# Mutating a minibinder against a 4'-phosphopantetheinyl transferase superfamily protein

The surface this binder covers is mostly helical: a hydrophobic patch bordered by lysines and arginines, with acidic side chains and a loop nearby. It belongs to a 4'-phosphopantetheinyl transferase superfamily protein from Cyclobacteriaceae.

Target sequence: MKSFIGTDIESIERFQRLWTKKPHLLEKLFFSSELEKAKSSNHSAKHLTGLWCAKEAVLKAFAPVLELEVTLIEITKNPKGYPEAIIHHSEISSINYHLSISISHTGEMATATALVQILR

Starting minibinder, 68 residues: QRHPAFSDRMQELFRAVEELIQEPDDSDDLAIAEFLYEIAQRFGSRSTRRYLRRMRRLLERQIERQRQ

The binder has three helices and meets the target with the first two and the loop between them. Each mutant is made from, and compared with, the current lead, initially the starting design. All structures and binding effects here come from computation, not experiment.

## F6A and F43H

Q: What happens when phenylalanines in helices 1 and 2 become alanine and histidine?

A: The mutant ranks better and becomes the current lead. F6 only grazes target E69, whereas A6 rests against E69 and L72. H43 keeps the old ring's contacts with target L59 and V70 and adds a hydrogen bond to E56. A polar ring plausibly suits this partly acidic spot, though either mutation could be responsible.

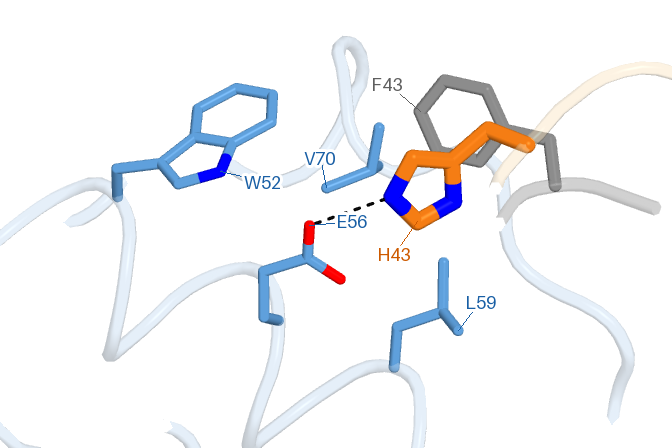
F43H beside target W52, E56, L59 and V70, with the old side chain gray, the new one orange and target residues blue. Each close-up shows one of several predicted models, with close polar atoms joined by dashes; the text goes by what most predictions agree on, which may be fewer bonds.

## I32R, F35V, L36F and R42Y

Q: How does helix 2 respond to these four mutations?

A: Together they are predicted to be very damaging. In the current lead, I32, F35 and L36 gather around target L18, and R42 forms a salt bridge with target E56. The mutant cannot be placed reliably, so disruption of those contacts is only an inference.

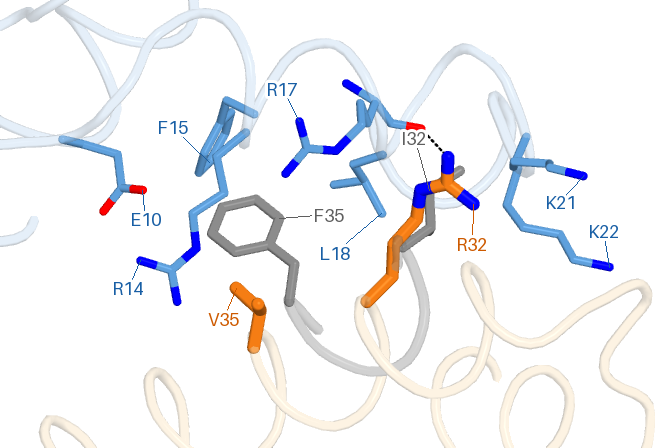
I32R and F35V with target E10, R14, F15, R17, L18, K21 and K22.

## L36R and R42L

Q: What if a leucine and an arginine in helix 2 trade places?

A: The swap ranks far worse. No dependable bound structure emerges, but the chemistry looks mismatched: a charge replaces the leucine touching target L18, and a hydrocarbon replaces the arginine paired with target E56.

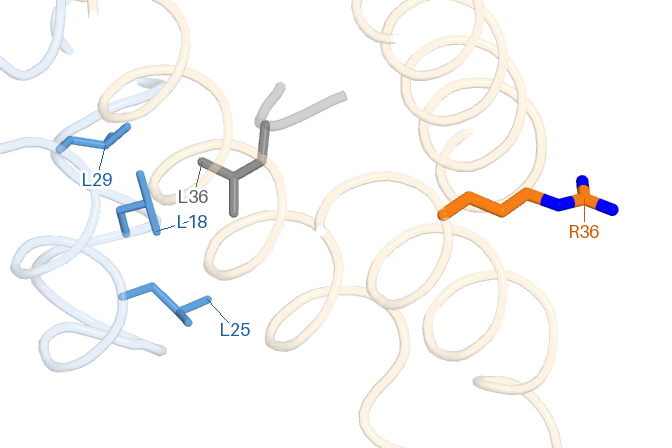
L36R, overlaid on the current lead's pose, with target L18, L25 and L29.

## H3R and A40L

Q: What do an arginine near the N-terminus and a leucine in helix 2 do?

A: They are predicted to boost binding, and both are carried forward. H3 has no lasting partner, while R3 just brushes target F31. Position 40 makes no stable target contact before or after, so the contacts don't explain the gain.

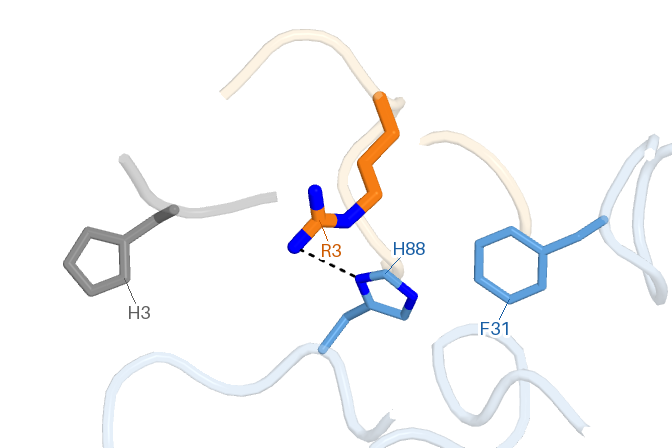
H3R with target F31 and H88, the old binder overlaid on the new pose.

## Q11E, D28E, A31I and R42K

Q: How does a new acid in helix 1 fare alongside three mutations in helix 2?

A: The set is predicted to be advantageous, giving a new current lead. E28 keeps a salt bridge to target R17 but loses K21, and the larger I31 lies against R17 as alanine does. K42 retains the bridge to target E56, gives up D8 and stays near the like-charged K60. Position 11 remains off the interface. These contacts offer no clear reason for the improvement.

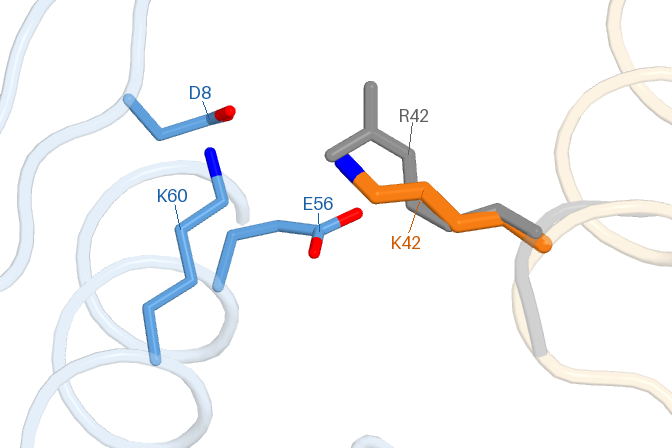
R42K with target D8, E56 and K60.

## Q22R and M55L

Q: What comes of an arginine in helix 1 and a leucine in helix 3?

A: The pair is predicted to be harmless, with no real gain, and the current lead stays. Neither position steadily touches the target in either design.

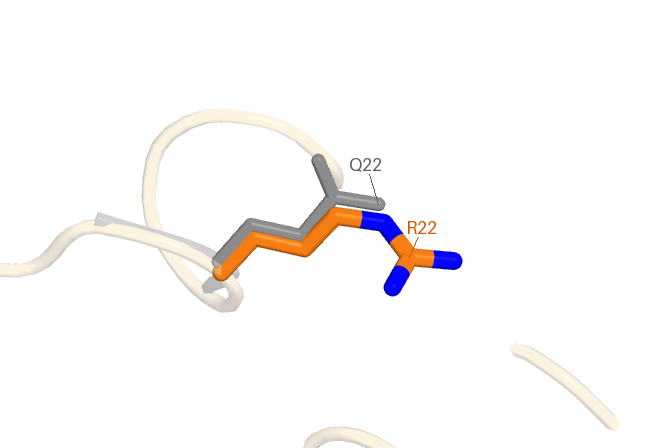
Q22R, with no target residue near enough to draw.

## E12F and I32V

Q: What if helix 1 swaps an acid for a ring while I32 in helix 2 shrinks?

A: This mutant ranks worse. F12 still lies against target K28 but cannot form glutamate's salt bridge. V32 keeps isoleucine's partners, target R17, L18 and K21, perhaps less snugly. Binder A6 also loses its hold on the target loop, so the cause is hard to assign.

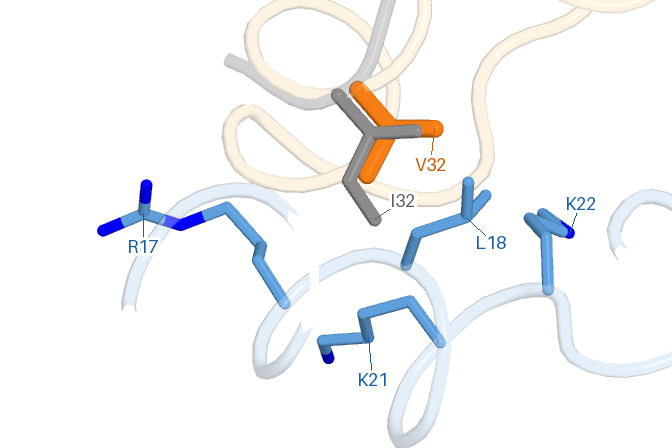
I32V with target R17, L18, K21 and K22.

## L13Y and I39V

Q: How does a larger side chain in helix 1 combine with a smaller one in helix 2?

A: The combination is predicted to diminish binding sharply. Y13 keeps target K28 and adds L29, while V39 loses L29 and retains W52. Tyrosine may be a poor substitute for isoleucine against that leucine, but the two effects cannot be separated.

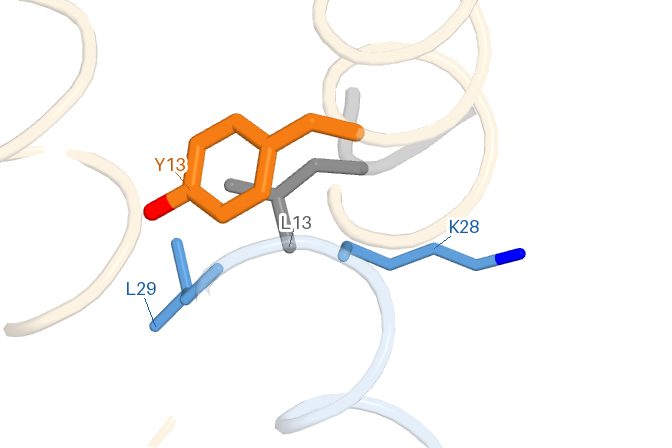
L13Y with target K28 and L29.

## E28L and L36F

Q: What follows from making helix 2 more hydrophobic?

A: The mutant ranks far worse. L28 leans on target K21, forfeiting the salt bridge to R17. F36 reaches beyond target L18 to L25 and L29. Touching more residues need not mean fitting better: the ring may crowd the patch, or the lost charge pair may dominate.

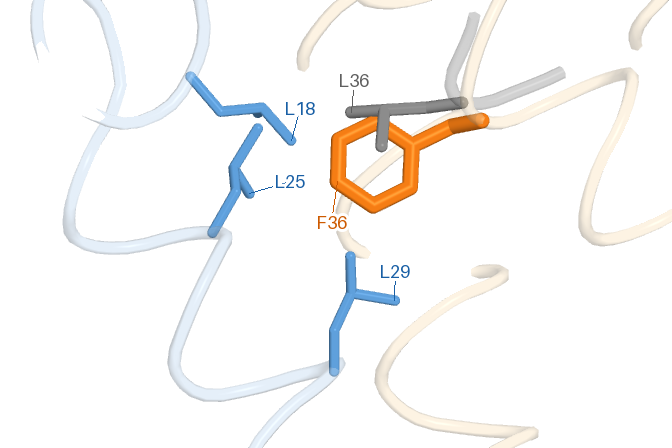
L36F with target L18, L25 and L29.

## R3Y, D29V, F35D and K42Y

Q: What if three charged residues turn neutral and F35 turns acidic?

A: This is predicted to be very harmful. F35 spans target E10, R14, F15 and L18, whereas D35 keeps just R14 and pairs with R17, probably leaving hydrophobic surface uncovered. V29 and Y42 lose the salt bridges to target K22 and E56, and Y3 loses a faint touch on target H88.

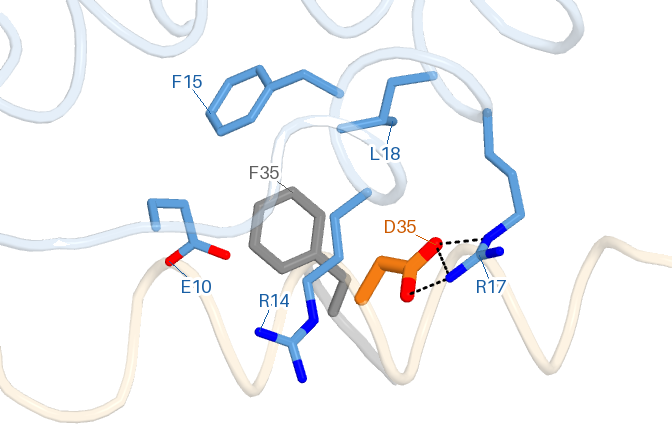
F35D with target E10, R14, F15, R17 and L18.

## E12S and D25E

Q: How do a serine in helix 1 and a longer acid in the following loop fare?

A: They are predicted to be tolerated, ranking about level with the current lead, which stays. S12 replaces the salt bridge to target K28 with a hydrogen bond, and E25 preserves the bridge to target K22. Both lysines keep a polar partner, which may be enough.

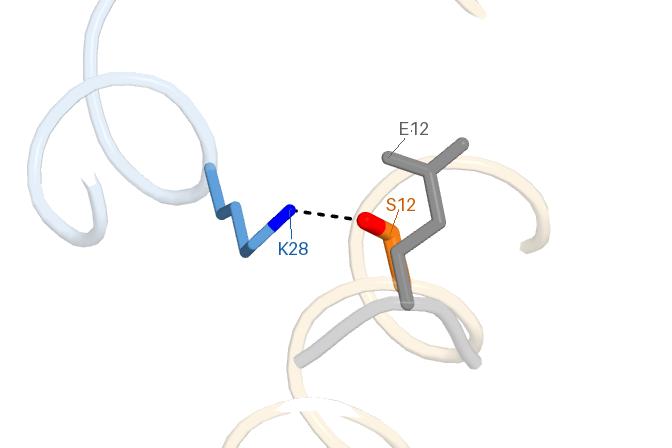
E12S with target K28.

## Q41H and G44M

Q: What happens with histidine late in helix 2 and methionine in the next loop?

A: Predicted binding is essentially unchanged, and neither mutation is kept. Old and new residues alike make no lasting contact with the target.

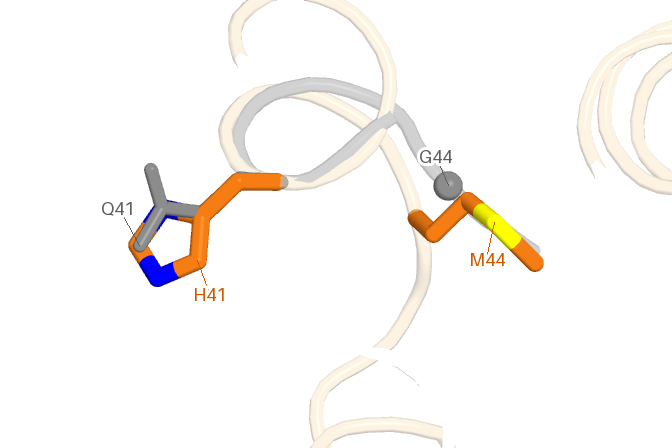
Q41H and G44M, with no target residue within drawing range.

## A6Y and F35K

Q: What if helix 1 gains a ring while helix 2 trades one for lysine?

A: Binding is predicted to diminish greatly. Y6 holds on to target L72 but not E69. K35 merely skims target R14, giving up phenylalanine's contacts with E10, F15 and L18. A positive charge probably sits poorly between an arginine and hydrophobic residues.

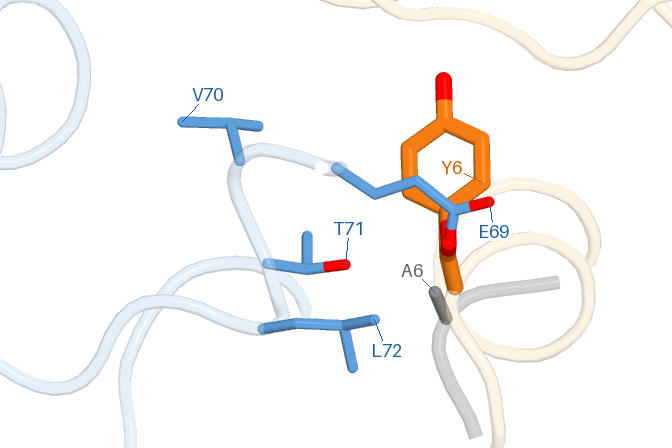
A6Y with target E69, V70, T71 and L72.

## I32V and F35L

Q: How do two smaller but still hydrophobic residues perform in helix 2?

A: The mutant ranks far worse. V32 keeps target R17, L18 and K21 and adds K22, while L35 keeps target R14, F15 and L18 but loses E10. Such modest changes don't account for so large a drop, though looser packing may contribute.

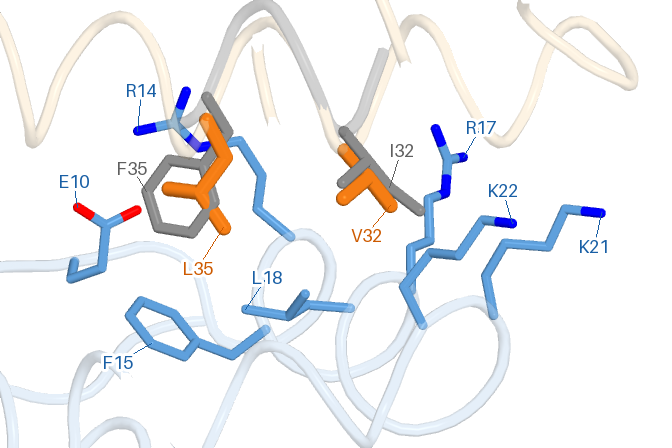
F35L and I32V with target E10, R14, F15, R17, L18, K21 and K22.

## D25G, I32V, F35I and I39L

Q: What does a loop glycine do alongside three reshaped hydrophobic residues in helix 2?

A: The set is predicted to be harmful, and the binder shifts on the target. G25 loses the salt bridge to target K22. V32 and I35 both leave target L18, while L39 keeps target W52 and exchanges L29 for E10 and F15. The shift may partly compensate for the smaller side chains.

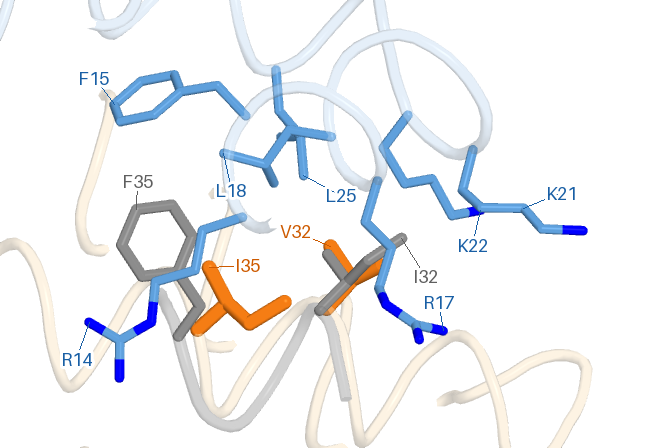
I32V and F35I with target R14, F15, R17, L18, K21, K22 and L25.

## L13W, L20R, F35M and I39V

Q: What if helices 1 and 2 each have two hydrophobic residues replaced?

A: The mutations are predicted to be severely damaging. In the current lead, L13 meets target K28, L20 grazes target K22, and F35 and I39 cover target F15, L18, L29 and W52. The mutant's placement is too uncertain to say which contacts survive.

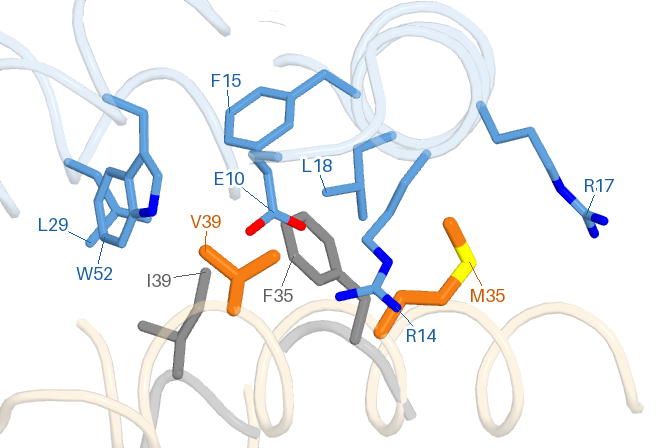
F35M and I39V with target E10, R14, F15, R17, L18, L29 and W52.

## E34D and Y51R

Q: What do a shorter acid in helix 2 and an arginine in helix 3 change?

A: The mutant ranks about the same, so the current lead stands. Neither position consistently engages the target, before or after.

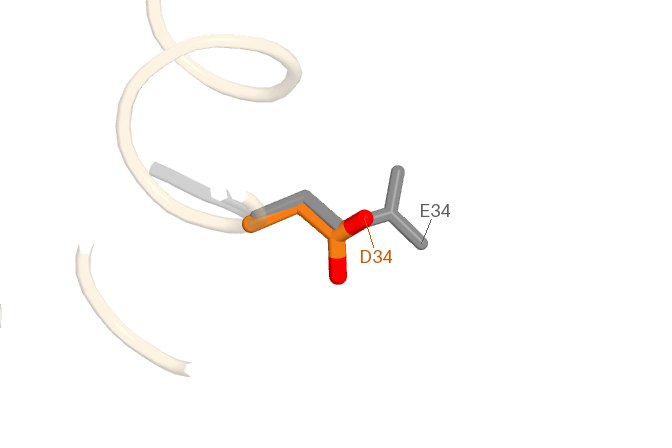
E34D, with no target residue close enough to show.

## The best design

The overall best carries H3R, F6A, Q11E, D28E, A31I, A40L, R42K and F43H. It ranks far better than the start, and its interface is predicted with confidence.

Final sequence: QRRPAASDRMEELFRAVEELIQEPDDSEDLIIAEFLYEILQKHGSRSTRRYLRRMRRLLERQIERQRQ

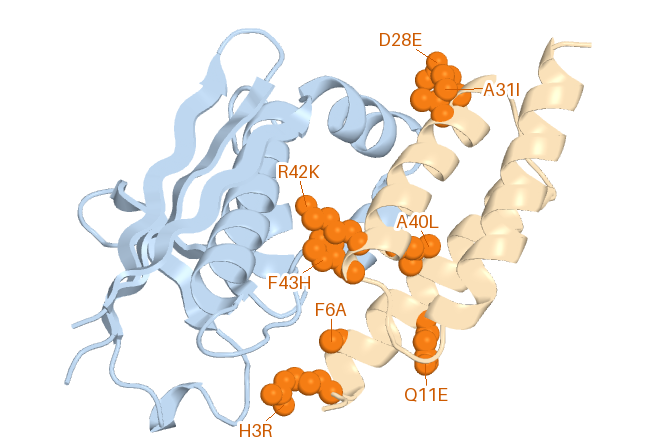
The final complex, with the target pale blue, the binder pale orange and side chains that differ from the start as orange spheres.

## What this target wants

The predictions favor a hydrophobic stripe on binder helix 2, with I32, F35, L36 and I39 covering target F15, L18, L29 and W52. Every mutant that alters this stripe ranks lower, though each carries multiple mutations, so no single position is isolated.

Around the stripe, they favor complementary charges. Binder D25, D26, E28, D29 and E38 meet the target's basic rim of R14, R17, K21 and K22, while binder K42 and H43 offer a positive charge and a hydrogen bond to target E56. On helix 1, a small A6 and a hydrogen-bonding R9 meet the target loop, and L13 and a polar residue at position 12 lie by target K28.

The changes to avoid, according to the predictions, are shrinking, enlarging or charging the stripe, especially while also removing the salt bridges around it.